# Reshaping a nanobody against a DUF7344 protein

The target was a DUF7344 domain-containing protein from Halobacteria: MPRPQSPTLDVETIHTLLSSGTRRAVLESLRTVDRTTPKELSRQIASSEHNYRTADAGSTTRRSVSIALVHNHLPRLDAHDVVDYRHQDGVVMPGANFDDLESFLERLEHRE

The starting binder was a 112-residue nanobody: EVQLVESGGGLVQAGGSLRLSCVASGISISNHSMAWYRQPPGNERDWVATIEGGELYYADSVKGRFTVSRDNAKNTLYLQMNSLEPEDTATYYCWDFRNDIWGQGTLVTVSS

Structure prediction before any mutation:
Amino acid sequence: MPRPQSPTLDVETIHTLLSSGTRRAVLESLRTVDRTTPKELSRQIASSEHNYRTADAGSTTRRSVSIALVHNHLPRLDAHDVVDYRHQDGVVMPGANFDDLESFLERLEHRE
Amino acid sequence: EVQLVESGGGLVQAGGSLRLSCVASGISISNHSMAWYRQPPGNERDWVATIEGGELYYADSVKGRFTVSRDNAKNTLYLQMNSLEPEDTATYYCWDFRNDIWGQGTLVTVSS
């Protein structure tokens, strides 16, 4: 479990991070496993995103998702400490702010 | 069946106004967290505004120009958009956090 001194997420950051279906899928994957990789994430995301692919199916879609994960989504989540993205070995794990973002999303999904 | 249907989009000149509607059917949305997102051409969905438990949240780019509201009697979420700018051009989607349901979107085009 990471223990960094991270800034808390503000409301705009939370909504910005949640605006991407790709980033929400990363959160969903890490809800069920403690670690994953960009390759595994791209496989899961490409298989569930047939609404994006219109004419493009298969490995090209996975490659596009993998590029976006590695160069955009995972670094952005890592910068806000939502995930720990260890570029050297490609491991993605929940970060210090993962539980806070997930709890915010769950509160929005359910009423108490 | 449960669905959200957006309407009210169209072509408008910069400085103009539009009001978008999101009509829910099959469920009541009176106590749901609901949001508006927008997807500019070729880009990811960006958060616009959220209504949750009586609280209203806005992205910095729209604050003061856009107002989200809900009419429980009509089971409808609204987005009043004033002082529109070309960068507001996007397909606008409503989202029900509880059911994880998106509408089909309504296109807003702001011309200079």

All structures and binding effects described here were computed, not measured. Residues are numbered sequentially along each chain, without an antibody numbering scheme.

The nanobody lay against a largely helical surface. Its framework residue W47 covered target V11, E12 and H15, while Y37 met target S19. From the binding loops, S33 (CDR1), E52 (CDR2) and F97 (CDR3) gathered around target L108, and T50 hydrogen-bonded to target H15.

## Y57->M

In CDR2, Y57 rested against target V11. The methionine mutant was predicted to bind far more tightly than the start and became the running best. M57 contacted target F104 instead, suggesting that a flexible, nonpolar chain suited that aromatic neighbour.

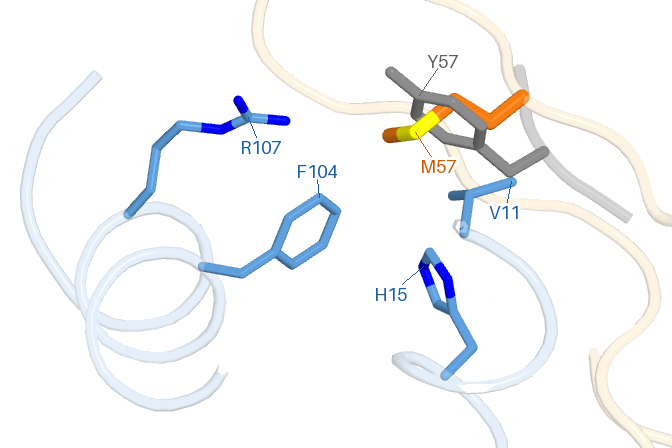
Y57->M, with the old side chain in gray, the new one in orange, and target V11, H15, F104 and R107 in blue. In every panel, a dashed line is a polar contact in that particular model; some don't hold up in repeat predictions, and the text doesn't count them.

## T50->L/E52->D/W95->Q

T50 hydrogen-bonded to target H15, E52 formed a salt bridge with target R107, and W95 touched target L18 and R24. The prediction pointed to a much worse binder. No reliable pose emerged. Leucine cannot supply threonine's hydroxyl and aspartate has less reach than glutamate, but no single mutation could be blamed.

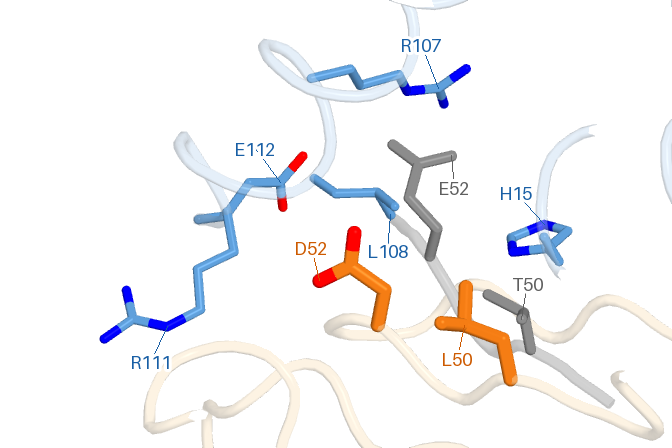
E52->D and T50->L with target H15, R107 and L108.

## S33->P/M57->F/R98->G/D100->L

S33 hydrogen-bonded to the backbone of target L108, M57 met target F104, R98 grazed target residues 108 to 110, and D100 paired with target R24. In the model, this mutant badly underperformed the running best. Its placement was uncertain; proline and glycine may have disturbed the loop shapes.

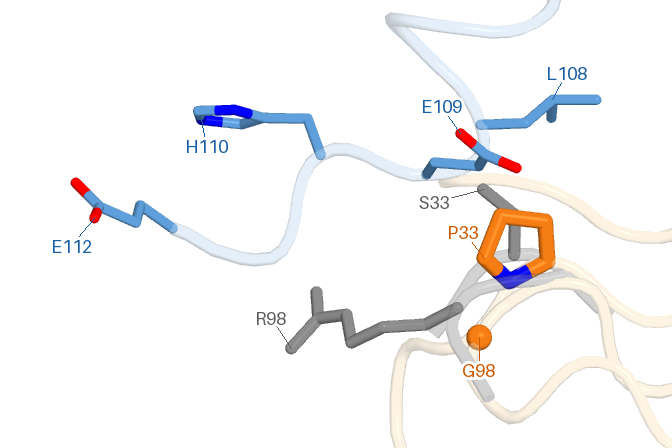
S33->P and R98->G with target L108, E109 and H110.

## E52->Q/F97->L/D100->R

E52 and D100 formed salt bridges with target R107 and R24, respectively, while F97 leaned on target L108. The mutant was predicted to bind far less tightly. It had no dependable pose, but giving up acidic partners for those arginines and adding a positive charge plausibly hurt.

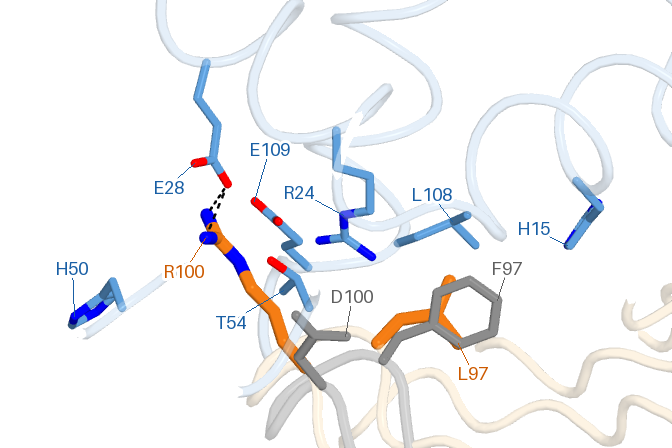
D100->R and F97->L with target H15, R24 and L108.

## D100->L

This mutation replaced only the CDR3 aspartate paired with target R24. The computed result was a worse binder. L100 found no stable contact, and although binder D60 gained a backbone hydrogen bond with target E12, M57 left target F104 and W95 left target L18. The lost salt bridge apparently went uncompensated.

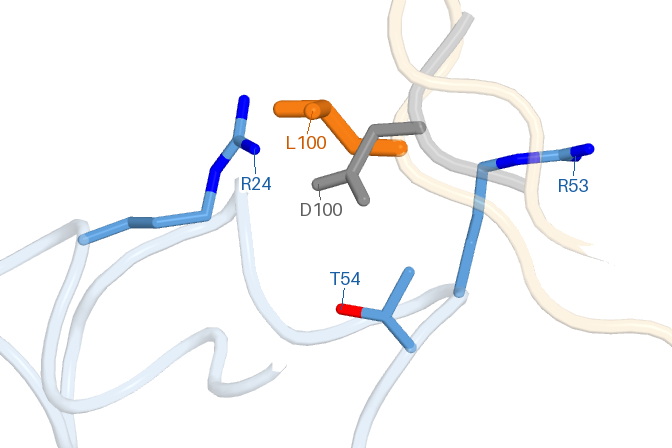
D100->L with target R24, R53 and T54.

## S33->I

The small S33 sat against target L108 and hydrogen-bonded to its backbone. With isoleucine there, predicted performance fell far below the running best. No convincing pose remained, suggesting that a branched side chain without a hydroxyl could not fit so close to the target backbone.

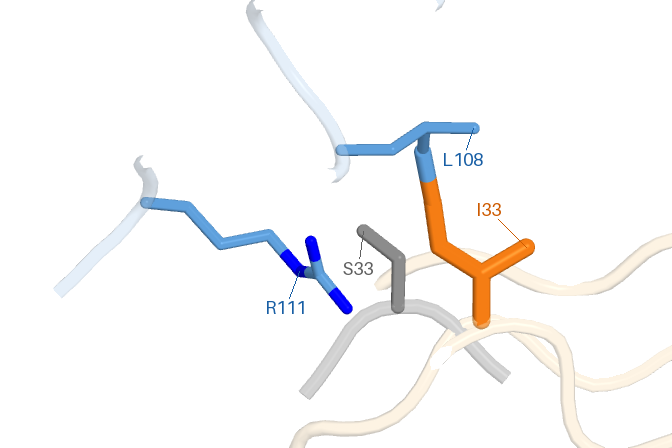
S33->I with target L108 and R111.

## N31->I/W95->F/F97->T/D100->F

N31 brushed target E112, W95 contacted target L18 and R24, F97 met target L108, and D100 paired with target R24. Binding was predicted to weaken. The pose shifted: F100 spread over target S19, S20, G21 and R24, and T97 still touched target L108, but F95 only grazed target R24 and S33 lost its hydrogen bond. The new packing seemingly did not repay the losses.

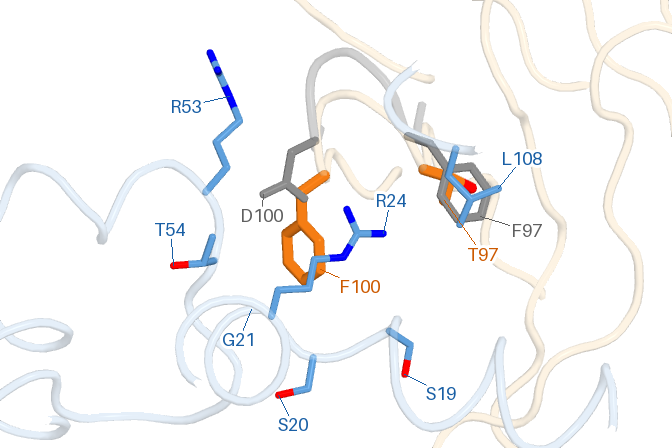
D100->F and F97->T with target S19, S20, G21, R24 and L108.

## S33->Q/E52->K/F97->Y

All three original residues touched target L108, and E52 also paired with target R107. This was, by prediction, a much poorer binder. With no trustworthy pose, crowding at binder position 33 and repulsion between K52 and target R107 remained only possibilities.

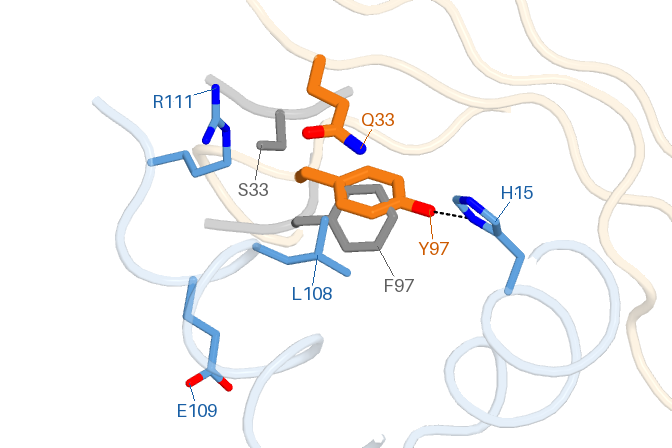
F97->Y and S33->Q with target H15, L108 and E109.

## S33->H/T50->D/E52->K/F97->L

The same trio around target L108 changed, along with T50, the partner of target H15. The modelled mutant trailed the running best by a wide margin. It could not be placed reliably, perhaps again because of bulk at position 33 or the reversed charge at 52.

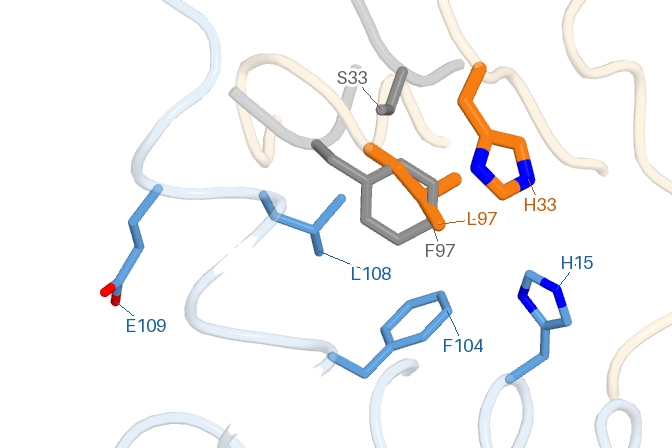
F97->L and S33->H with target H15, F104 and L108.

## F97->L

Here F97, which lay against target L108, changed alone. The mutant was expected to bind less tightly. L97 kept that contact and binder E55 gained a salt bridge with target R107, so the contacts did not explain the decline. The broader aromatic ring may simply have filled the space better.

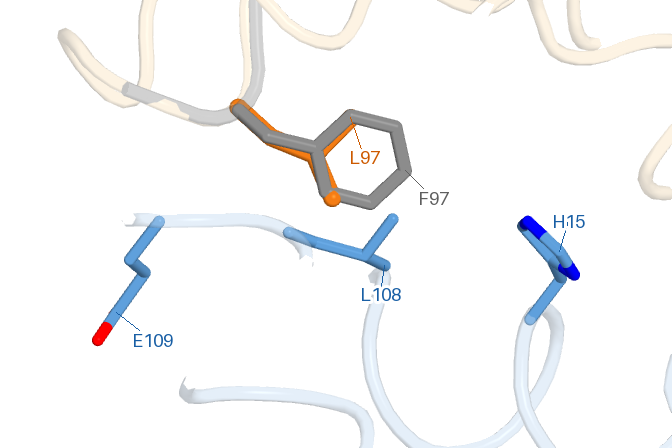
F97->L with target H15, L108 and E109.

## H32->Y/S33->G/E52->N/D100->L

H32 had no consistent contact, S33 bonded to the backbone of target L108, and E52 and D100 paired with target R107 and R24. The calculation indicated a better binder, and all four mutations joined M57 in the running best.

Y32 reached target E109, G33 made a backbone-to-backbone hydrogen bond with target L108, and N52 bonded to the backbone of target R107. L100 settled against target R24, while M57 and F97 picked up target H15. Since D100->L had hurt alone, its effect probably depended on the accompanying mutations, perhaps through a closer approach allowed by glycine.

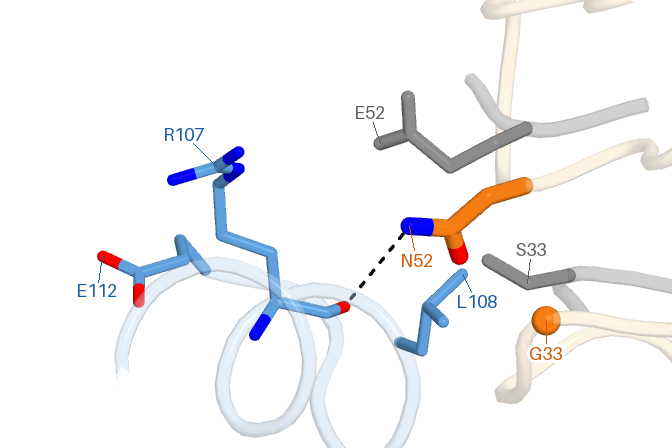
E52->N and S33->G with target R107, L108 and E112.

## L100->N

L100 now rested on target R24. The asparagine mutant underperformed the running best in the prediction. N100 hydrogen-bonded to that arginine, and further bonds appeared to target H15 and H110, so the contacts offered no clear cause. Exposed hydrogen bonds compete with water and may have been worth less than leucine's packing.

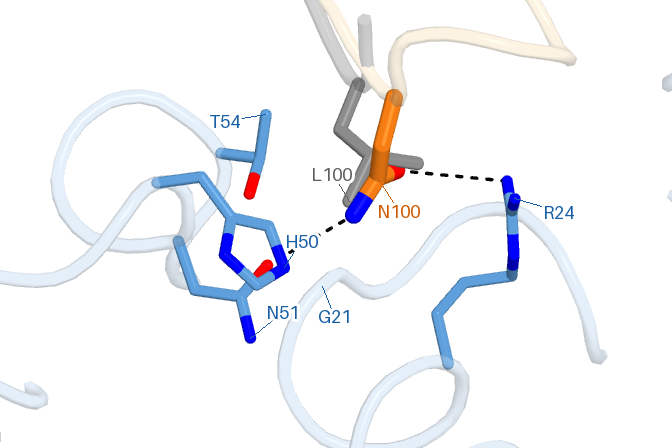
L100->N with target G21, R24 and H50.

## S30->V/N31->T/G54->E

S30 and G54 had no lasting contact with the target, and N31 only skimmed target E109 and H110. The mutant was predicted to bind about as tightly as the running best and was not kept. V30 and E54 stayed unengaged while T31 brushed target H110, consistent with peripheral positions.

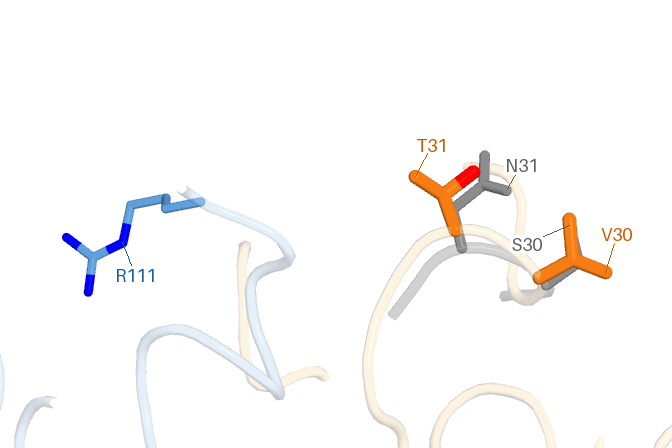
N31->T and S30->V with target R111.

## S28->N

In CDR1, S28 made no sustained target contact. The mutation was computed to be roughly neutral and was not carried forward. N28 found no partner either, presumably being too far away.

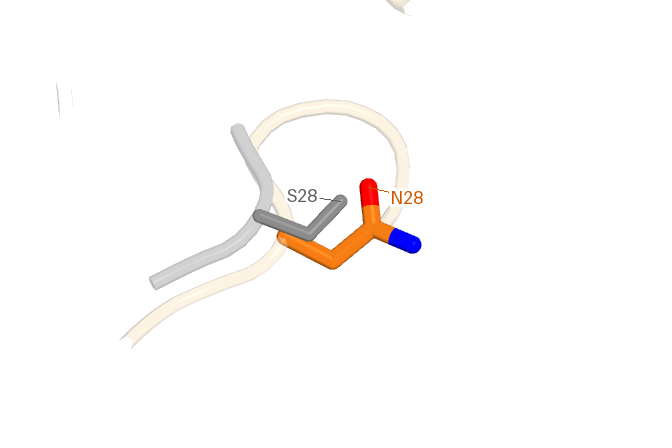
S28->N, with no target residue close enough to draw.

## N99->D

In CDR3, N99 lay against target Y52. The mutant performed like the running best in the model and was set aside. D99 merely grazed target N51, suggesting that the earlier contact contributed little.

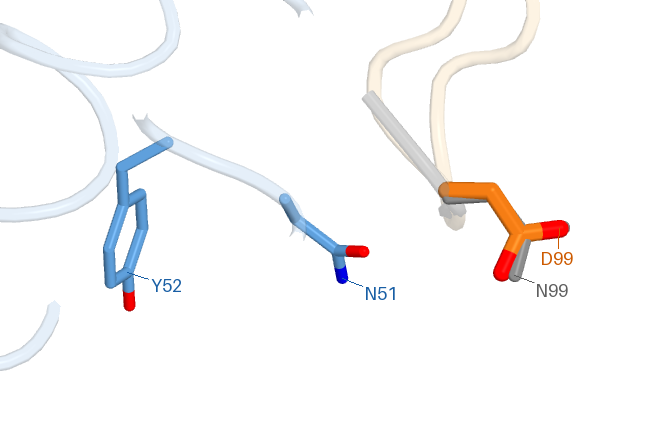
N99->D with target N51 and Y52.

## T50->L/N52->Y/L100->F/I101->L

T50 bonded to target H15 and N52 to the backbone of target R107, while L100 and I101 touched target R24 and Y52, respectively. Predicted binding was far weaker. No pose was well defined, though losing the small polar CDR2 side chains was a plausible cause.

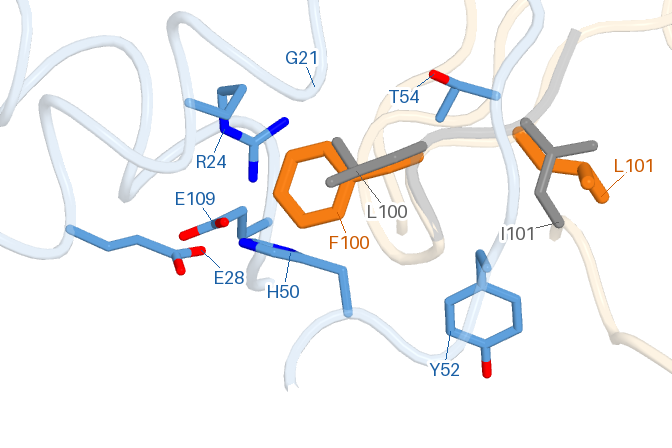
L100->F and I101->L laid onto the earlier design's pose, with target G21, R24 and Y52.

## N31->S/Y32->D/F97->L/L100->K

N31 skimmed target E109 and H110, Y32 met target E109, and L100 met target R24. F97 contacted target H15, L18 and L108, with a backbone hydrogen bond to target R24. Modelling suggested a far worse binder. Its position was unresolved, but D32 and K100 could each have faced a like charge, and F97->L had already hurt alone.

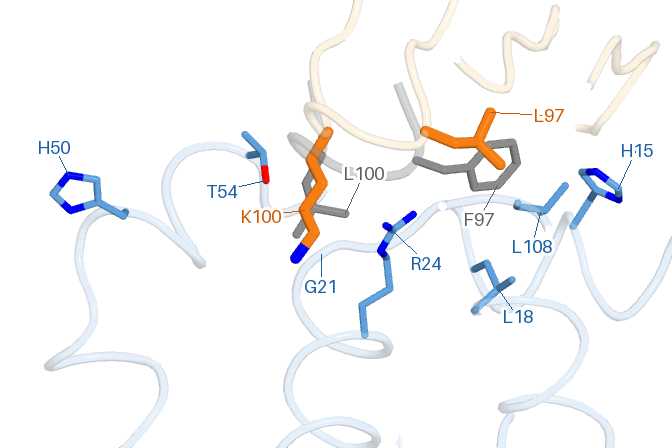
F97->L and L100->K with target H15, L18, R24 and L108.

## N31->T/M34->F/W95->Y

N31 lightly touched target E109 and H110, M34 had no regular target contact, and W95 now rested on target S19. The mutant was predicted to outperform the running best and replaced it.

Y95 hydrogen-bonded to target R24 and the backbone of target L18. Binder W47 gained a hydrogen bond to target H15, while F97 lost target L18. T31 stayed marginal and F34 unengaged. Tyrosine's hydroxyl offered a possible explanation, but none of these mutations was tested alone.

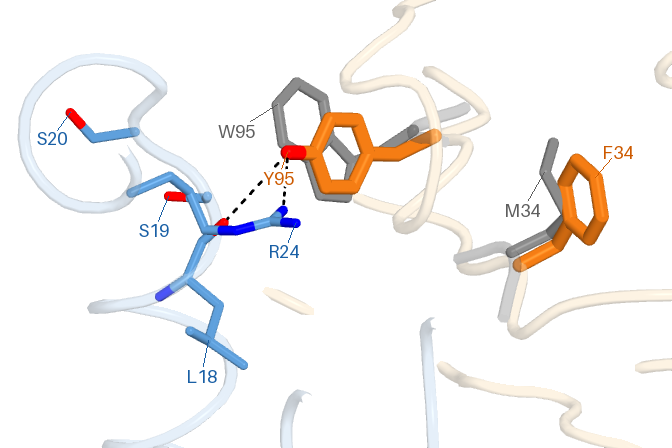
W95->Y and M34->F with target L18, S19, S20 and R24.

## The final design

The best design overall carried N31->T/H32->Y/S33->G/M34->F/E52->N/Y57->M/W95->Y/D100->L. It was predicted to bind far better than the start, with a confidently modelled interface.

Its sequence was: EVQLVESGGGLVQAGGSLRLSCVASGISISTYGFAWYRQPPGNERDWVATINGGELMYADSVKGRFTVSRDNAKNTLYLQMNSLEPEDTATYYCYDFRNLIWGQGTLVTVSS

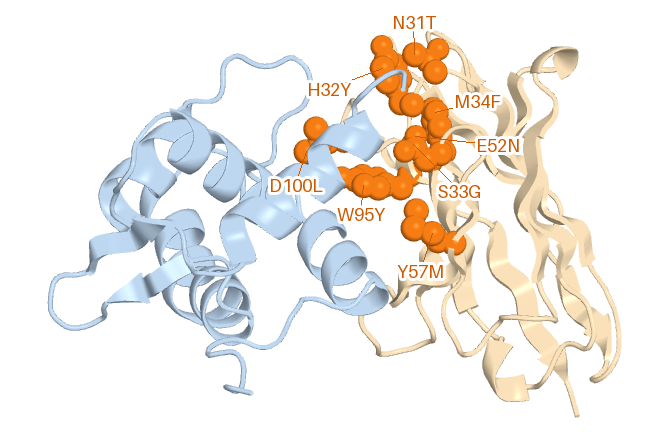
The final complex, with the target in pale blue, the binder in pale orange, and side chains that differ from the start as orange spheres.

## What this target wants

The predictions favored nonpolar packing around target H15, F104 and L108, supplied by a flexible methionine at binder position 57 and phenylalanine at 97. Binder Y37, W47 and T50 added hydrogen bonds to target H15. Against target R24, leucine at position 100 beat asparagine, although replacing the original aspartate paid off only as part of a combination.

They also favored hydrogen bonds to the target's backbone: binder G33 to L108, N52 to R107, Y95 to L18 and R98 to E109. The glycine, asparagine and tyrosine arrived alongside other mutations, so their individual value remained uncertain. Binder positions 28, 30, 31, 54 and 99 each tolerated a substitution.

The predictions argued against bulk at binder position 33 and leucine at 97. Less directly, combined mutants warned against replacing T50 or placing positive charges opposite target R24 and R107.